# Mutating a helical minibinder against a DUF3024 domain-containing protein

The site on this DUF3024 domain-containing protein from Betaproteobacteria posed a mixed chemical problem. A loop bearing nonpolar side chains ran into a helix where leucine sat among arginines and glutamate, so a binder had to cover greasy surface without stranding nearby charges away from water.

Target sequence: MAVARLPSLLKPANPLVSERELTRRRIARALGERKRYRYVKPAVTTTEEGWLITSPCCSRNVDPDGGVIDIARLSRHEGEWSLLARDASRSGWLIHATATRLEALLKILCEDEERVFWP

Starting minibinder, 84 residues: SEEERARRIKESLAKRWKAIIEEAKRAGKITPAEYAEYLALLRKLREKAKNLEALVEVIVEIAERLDDDMNRKFVKALREAEAQ

Structure prediction before any mutation:
Amino acid sequence: MAVARLPSLLKPANPLVSERELTRRRIARALGERKRYRYVKPAVTTTEEGWLITSPCCSRNVDPDGGVIDIARLSRHEGEWSLLARDASRSGWLIHATATRLEALLKILCEDEERVFWP
Amino acid sequence: SEEERARRIKESLAKRWKAIIEEAKRAGKITPAEYAEYLALLRKLREKAKNLEALVEVIVEIAERLDDDMNRKFVKALREAEAQ
């Protein structure tokens, strides 16, 4: 009788797949369809703040400890998406663009006209 | 059982997803090529999602192919199907 399968009105108790994982897969698919920067093999991981895009780096001069560099971050807050680029001067992140639609930011990231994301 | 849960979710999701596809077509929000692709994914959901694991894999495949607006509607439909 008391099957707790009906969570609070906010969320299901046992979702088949999280929205964060679904979004991770959308990002990964978009990167896989990019026409530029095909020499990079990016990975997308979920973080507490959103999603992180990284690449293996073959040059130990860039990362002597691990050969993994940060390409971009994506986050979502109150229906607004943010695409963040590395701030090379501070080893941090700067908001590069925001949009109400994720695909708009994924286009910016994949084309990278300003050459701020891809190595 | 887990198998019965998967079957119920699949049936509800398939119905909800079909309605979303048809409304998007009627509203001119998807191209004929997208419409055909989404119907093929609906067919895959009905025919290939025979257990919970297979259902999750098809759900992920559908979600991967959707733009933000359709994805939001699909995820809402999924959560509604899970709540039944």
């Amino acid at each position: 009788m008391a099957v707790a399968r009906l969570p609070s009105l906010l969320k299901p108790a046992n979702p088949l797949v999280s929205e964060r994982e679904l979004t991770r897969r959308r990002i990964a698919r978009a990167l896989g369809e990019r026409k530029r920067y095909r020499y990079v093999k990016p990975a997308v991981t979920t973080t507490e703040e959103g999603w992180l895009i990284t690449s293996p780096c073959c040059s130990r001069n860039v990362d002597p400890d691990g050969g993994v560099i940060d390409i971009a971050r994506l986050s979502r807050h109150e229906g607004e998406w943010s695409l963040l680029a590395r701030d090379a001067s501070r080893s941090g992140w700067l908001i590069h663009a925001t949009a109400t639609r994720l695909e708009a930011l994924l286009k910016i990231l994949c084309e990278d006209e300003e050459r701020v994301f891809w190595p | 059982s887990e198998e019965e849960r998967a079957r119920r979710i699949k049936e509800s999701l398939a119905k909800r997803w079909k309605a979303i596809i048809e409304e998007a077509k009627r509203a001119g929000k998807i191209t004929p090529a997208e419409y055909a692709e989404y119907l093929a994914l609906l067919r895959k959901l009905r025919e290939k999602a025979k257990n919970l694991e297979a259902l999750v894999e098809v759900i992920v495949e559908i979600a991967e192919r959707l733009d933000d607006d359709m994805n939001r509607k699909f995820v809402k439909a999924l959560r509604e199907a899970e709540a039944q």

All structures and binding effects described here were computed, and none was measured.

In the starting model, binder residues I9, L52, L55 and V56 gathered around target L16 in the loop. Binder helix 3 continued along target L22, R25 and R29, while salt bridges joined binder E64 to target R25 and binder D68 to target R26. Every mutation was in the binder, and each mutant was compared with its parent, the best design at that point.

## V56I

Binder V56, in helix 3, rested against target L16. The V56I variant was predicted to bind the target about as well as the parent, which was kept. Isoleucine still met target L16 and also reached target R25. Binder V60 gained contact with target L22, while binder V75 lost target E19. The extra carbon seemed to fit without adding a net benefit.

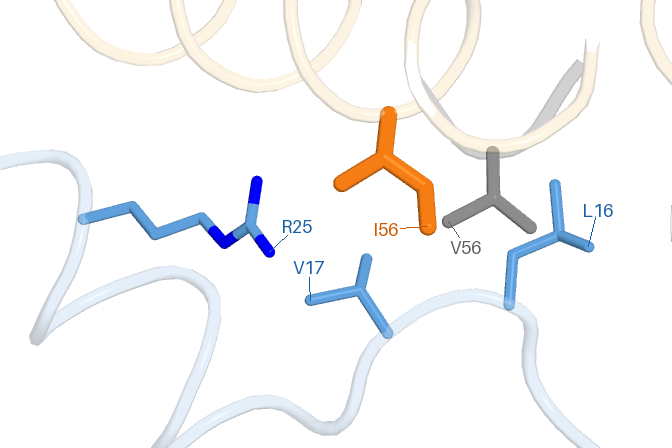
V56I beside target L16, V17 and R25, with the old side chain in gray, the new one in orange and target residues in blue. Here and below, any dashes link polar atoms that lie close in one sampled model; the discussion ignores those that don't recur across predictions.

## K50N and D67S

Both mutations fell in binder loops. K50 had no consistent partner on the target, and D67 held its negative charge near that of target E103. Together, K50N and D67S probably improved binding, according to the prediction, and this mutant became the parent.

N50 stayed out of the interface, and S67 only grazed target R26 and E103. New hydrogen bonds linked the backbone of binder L66 to target R26, and binder D68 to the backbone of target E103, although binder E82 no longer lay against target L16. Relief of charge repulsion was a plausible reason for the gain, but neither mutation was tested alone.

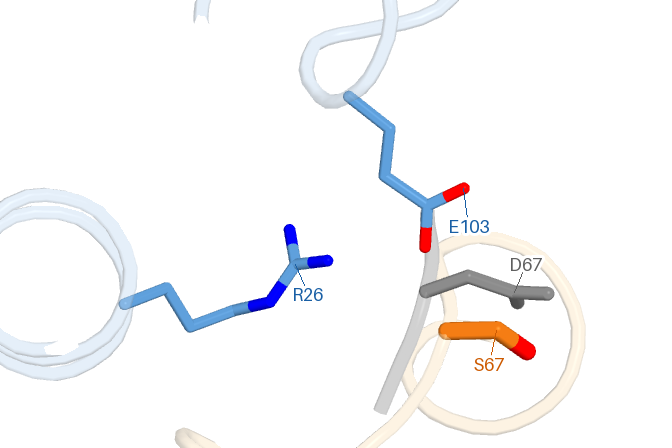
D67S with target R26 and E103.

## R5K

Binder R5, in helix 1, donated a hydrogen bond to the backbone of target N14. The R5K variant's predicted binding underperformed the parent's, so arginine stayed. Lysine found no lasting contact, and the bond between binder L66 and target R26 disappeared, though binder L52 gained contact with target L16. Since both side chains are positive, arginine's longer reach and hydrogen-bonding geometry probably mattered more than its charge.

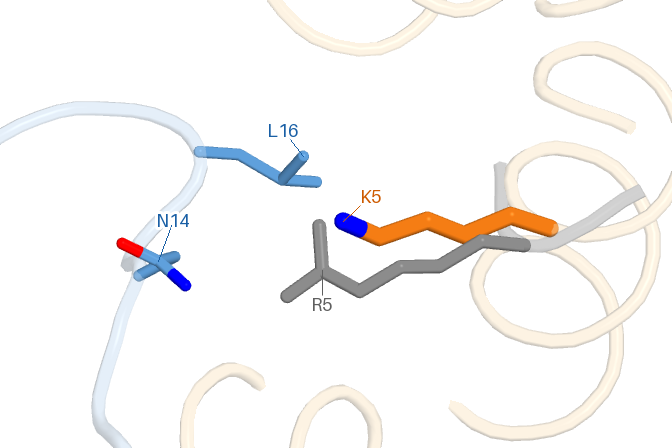
R5K with target N14 and L16.

## N71F

Binder N71, in helix 4, lay against target R26. The N71F variant was built from the parent and was predicted to be by far the stronger binder. It became the new parent, carrying K50N and D67S with it.

Phenylalanine kept the contact with target R26 and extended to target E19 and L22. Binder L52 and V60 gained contacts with target L16 and L22, respectively, while binder V75 lost target E19. The ring likely suited this spot because it could cover both the leucine and the hydrocarbon stems of the charged residues, a surface that a small polar amide would cover poorly.

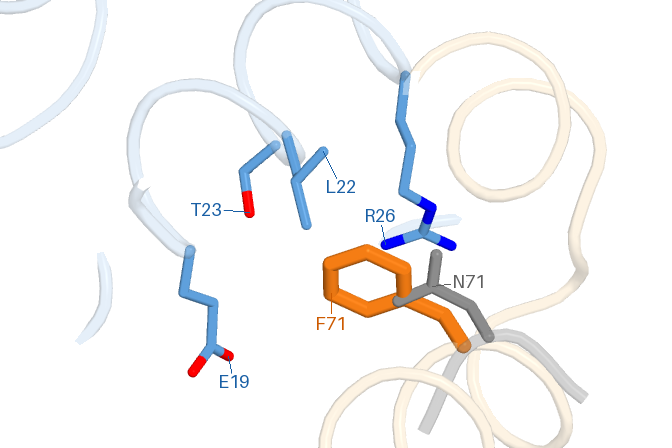
N71F with target E19, L22, T23 and R26.

## E37Q and E82F

Binder E37, in helix 2, made no regular target contact. Binder E82, in helix 4, leaned on target P15 and L16 and hydrogen-bonded to the L16 backbone. Put simply, E37Q with E82F made the modelled binder stick far less tightly, and both were dropped.

Q37 remained uninvolved. F82 lost the hydrogen bond and met target V17 instead. Binder I9, L52 and L55 all let go of target L16, while binder V56 and I59 picked up target V17 and binder V75 regained target E19. This suggested that the glutamate had helped hold the target loop in position, though a contribution from E37Q could not be excluded.

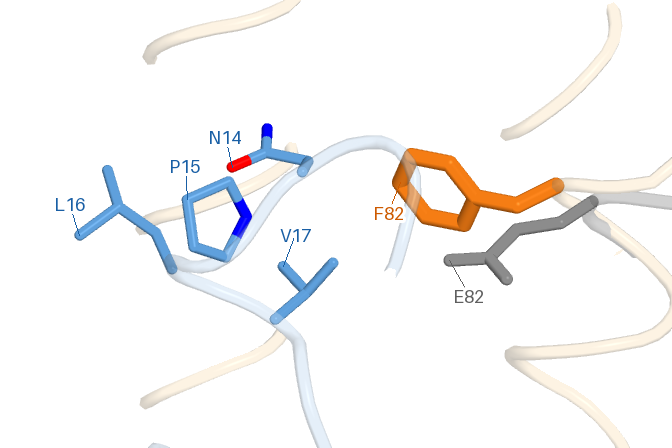
E82F with target N14, P15, L16 and V17.

## R65H

Binder R65, at the end of helix 3, lay against target R29, bringing like charges together. Given R65H, the model expected essentially unaltered binding, and the parent stood. Histidine kept the contact and added a hydrogen bond to target R29. Binder D68 gained a hydrogen bond to target W81 but eased away from target E103, and binder V56 lost target L16. Any benefit from removing the repulsion may have been small or offset by those losses.

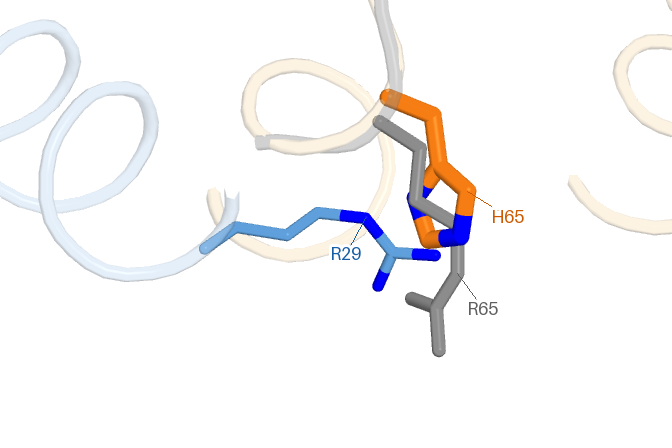
R65H with target R29.

## I59M

Binder I59, in helix 3, only brushed target L16, V17 and L22. The I59M variant was predicted to bind the target far worse and was discarded. Methionine made firmer contact with target L16 and nothing was lost elsewhere, so the contacts did not explain the drop. Possibly a branched isoleucine fitted the space beneath the interface better than a longer, flexible chain.

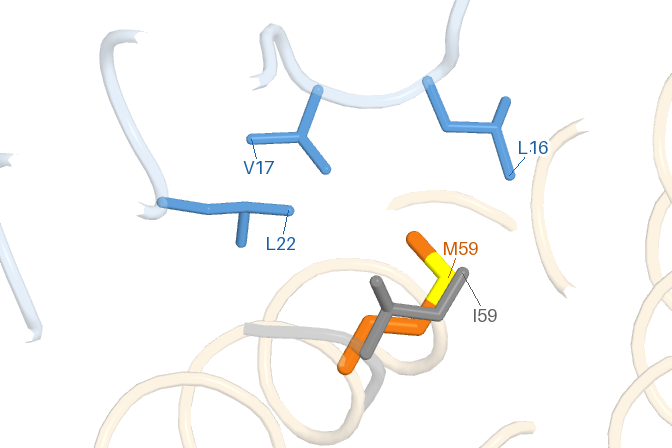
I59M with target L16, V17 and L22.

## K73A

Binder K73, in helix 4, had no stable contact with the target. K73A probably made no difference to binding, as modelled, and was not kept. Alanine was equally uninvolved. The backbone of binder A63 gained a hydrogen bond to target R26, while binder V56 lost target L16. Binder D68 lost its bond to the target L102 backbone and its close fit against target E103. The lysine itself appeared dispensable.

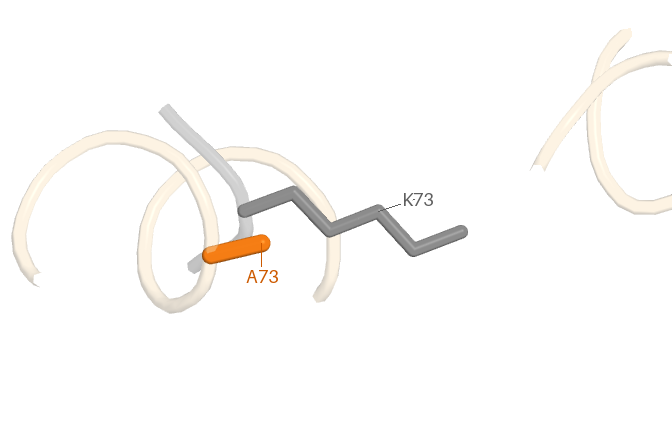
K73A, with no target residue near enough to be drawn.

## S67W

Binder S67, in the loop between helices 3 and 4, skimmed target R26 and E103. The S67W variant's computed binding paralleled the parent's, and serine stayed. Tryptophan settled against target E103, with no changes elsewhere. The position apparently had room for a large ring, but laying one against this glutamate offered little.

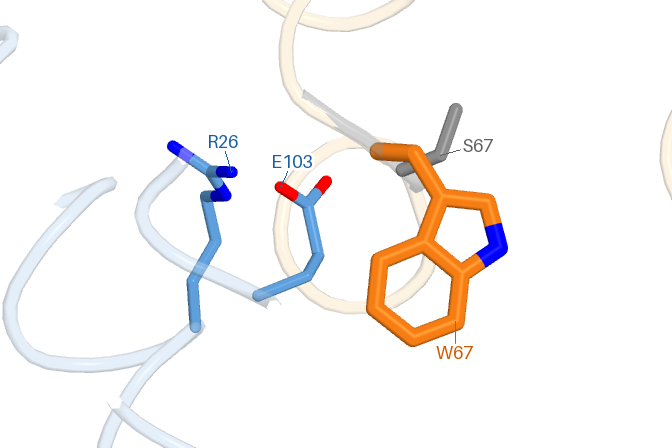
S67W with target R26 and E103.

## L66F

Binder L66, in the same loop, hydrogen-bonded to target R26 through its backbone. Built from the parent, the L66F variant was predicted to be much the weaker binder and was set aside. The backbone bond survived, and the only loss was the close fit of binder D68 against target E103, which hardly accounted for so large an effect. The rigid ring may have disturbed the binder's own packing around the loop.

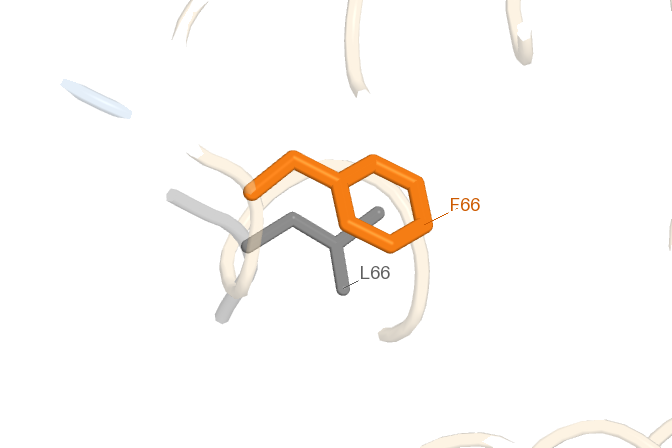
L66F, with no target residue close enough to appear.

## S67T

Binder loop residue S67, in light contact with target R26 and E103, was next changed to threonine. Put simply, S67T left the modelled binder sticking about as before, and the parent was retained. Threonine touched the same residues just as faintly. As with tryptophan, the result suggested a position tolerant of different uncharged side chains.

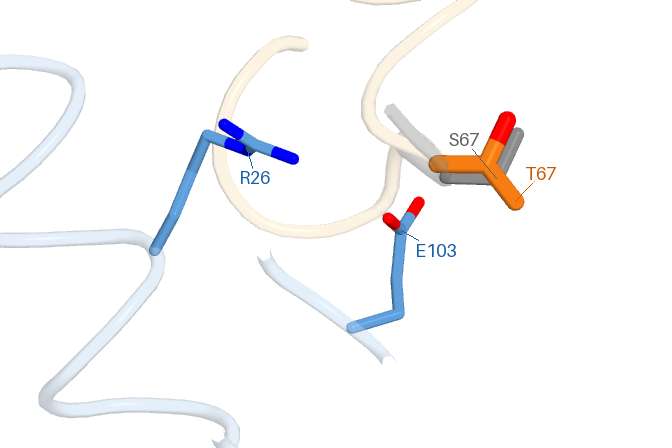
S67T with target R26 and E103.

## E64W and R79W

Binder E64, in helix 3, sat among target R25, R26 and R29 and formed a salt bridge with R25. Binder R79, in helix 4, hydrogen-bonded to the backbone of target V17. Given E64W and R79W, the model expected greatly diminished binding, and neither was carried forward.

W64 still touched target R26 and R29 but lost target R25. W79 gave up the hydrogen bond and lay against target K11 and P12, the latter also gaining contact with binder E82. Binder V60 and R65 lost target L22 and R29, respectively, and the backbone of binder D68 lost its bond to target E103. Aromatic bulk seemed a poor substitute for specific polar interactions, although the cost could not be divided between the mutations.

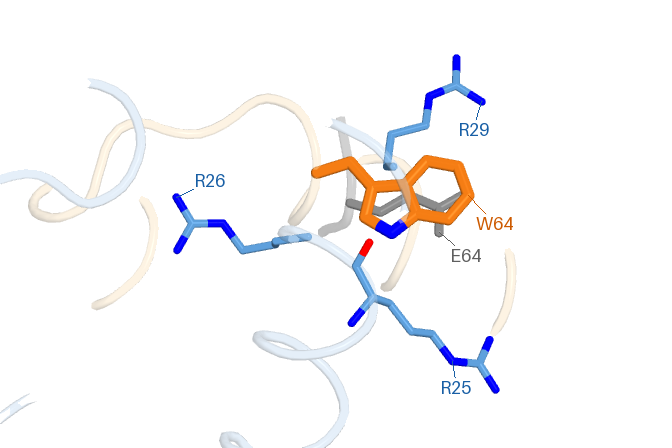
E64W with target R25, R26 and R29.

## R65Q

Binder R65, in helix 3 beside the equally positive target R29, was changed to glutamine. The R65Q variant was predicted to bind the target about as well, so the parent remained. Glutamine stayed against target R29, and the backbone of binder A63 gained a hydrogen bond to target R26. Taken with R65H, this implied that the arginine pairing cost little, perhaps because water screened the charges.

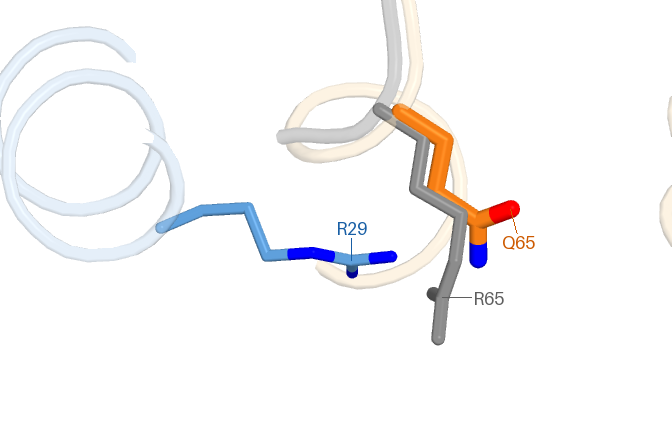
R65Q with target R29.

## F71L and R79K

In binder helix 4, F71 covered target E19, L22 and R26, and R79 bonded to the backbone of target V17. F71L with R79K probably impaired binding severely, by the prediction, and the mutant was dropped. It could not be placed reliably on the target, so its contacts were unknown. Leucine lacks the flat ring and lysine the forked hydrogen-bonding tip, and either loss, or both, could have been responsible.

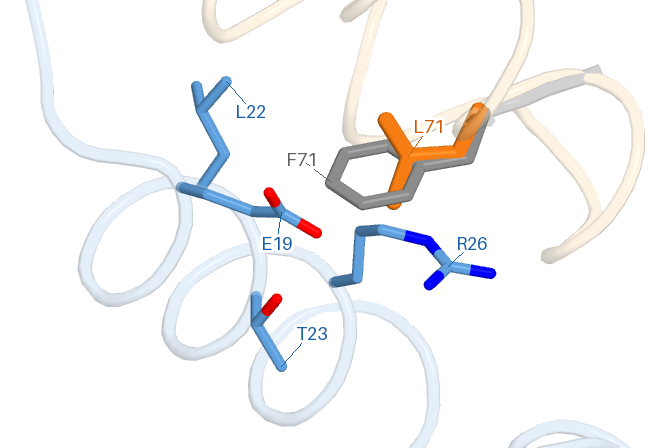
F71L laid onto the parent's pose, with target E19, L22, T23 and R26.

## I9V

Binder I9, in helix 1, belonged to the cluster around target L16. The I9V variant's predicted binding roughly matched the parent's, and isoleucine was kept. Valine still reached target L16, although binder L52 no longer did. The cluster seemed able to absorb a small trim at this position.

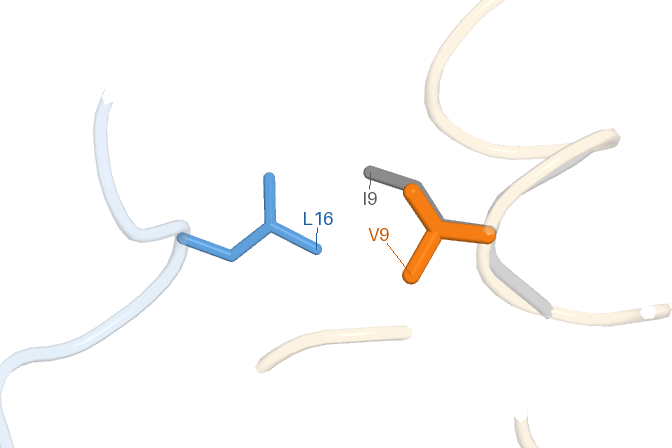
I9V with target L16, the old binder laid onto the new pose.

## D69E

Binder D69, near the start of helix 4, had no persistent target partner. The D69E variant was made from the parent and was computed to be neither stronger nor weaker, so it was not adopted. Glutamate found no partner either. Lengthening the side chain while keeping its charge presumably changed little that the target could sense.

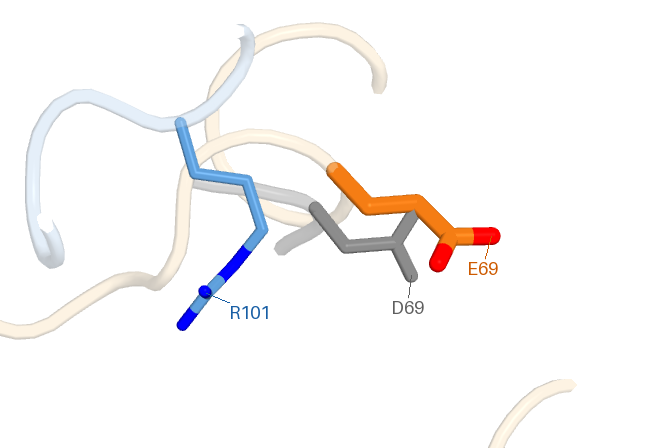
D69E with target R101.

## A63D and S67Y

Binder A63, in helix 3, sat against target L22, while loop residue S67 lightly touched target R26 and E103. Put simply, A63D with S67Y was predicted to make the binder stick far less tightly, and the parent was kept.

D63 remained against target L22. Y67 and the backbone of binder E64 hydrogen-bonded to target R29, binder D69 formed a salt bridge with target R101, and binder F71 reached target E103. However, binder V60 lost target L22, and binder E64 and R65 no longer nestled against target R29. Because position 67 had tolerated tryptophan, pressing a charged aspartate against leucine was the likelier cause, though A63D was not tested alone.

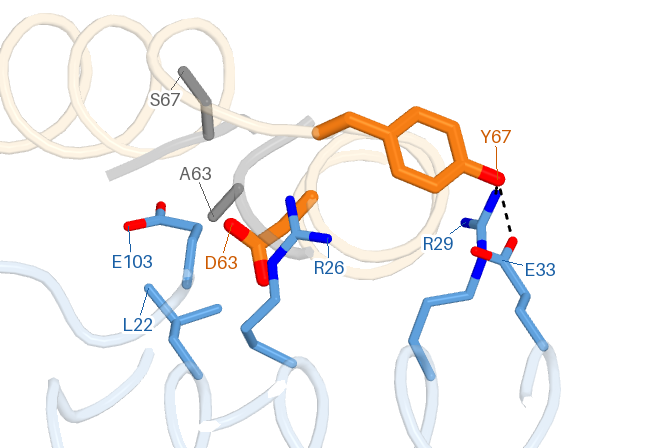
A63D and S67Y with target L22, R26, R29, E33 and E103.

## The design carrying K50N, D67S and N71F

The best design overall combined K50N, D67S and N71F. It was predicted to bind far better than the starting design, and its interface was modelled with confidence.

Final sequence: SEEERARRIKESLAKRWKAIIEEAKRAGKITPAEYAEYLALLRKLREKANNLEALVEVIVEIAERLSDDMFRKFVKALREAEAQ

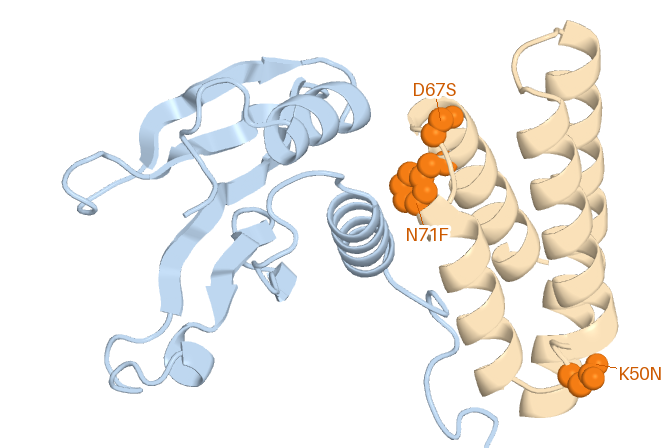
The whole final complex, with the target in pale blue, the binder in pale orange and side chains that differ from the start as orange spheres.

## What the predictions favored for this target

Along the target helix, the predictions favored an aromatic ring at binder position 71, spanning target E19, L22 and R26. This was the only gain traced to a single mutation. Nonpolar binder V60 and A63 also covered target L22, while acidic binder E64 and D68 paired with target R25 and R26. An uncharged residue appeared preferable at binder position 67, near target E103, with serine, threonine and tryptophan performing alike.

At the target loop, the favored design surrounded target L16 with aliphatic side chains at binder positions 9, 52, 55 and 56, and held the loop's backbone through binder R79 and E82. Support for those polar residues came only from double mutants. Arginine was preferred over lysine at binder position 5, although in the final model it rested against target A13 instead of bonding to target N14.

The substitutions tried at binder positions 9, 56, 65, 69 and 73 made little predicted difference. The predictions argued against methionine at binder position 59 and phenylalanine at 66, even though the original side chains had little direct contact with the target. More tentatively, they argued against placing a charge at binder position 63 or trading the salt bridge and hydrogen bonds of binder E64, R79 and E82 for aromatic bulk.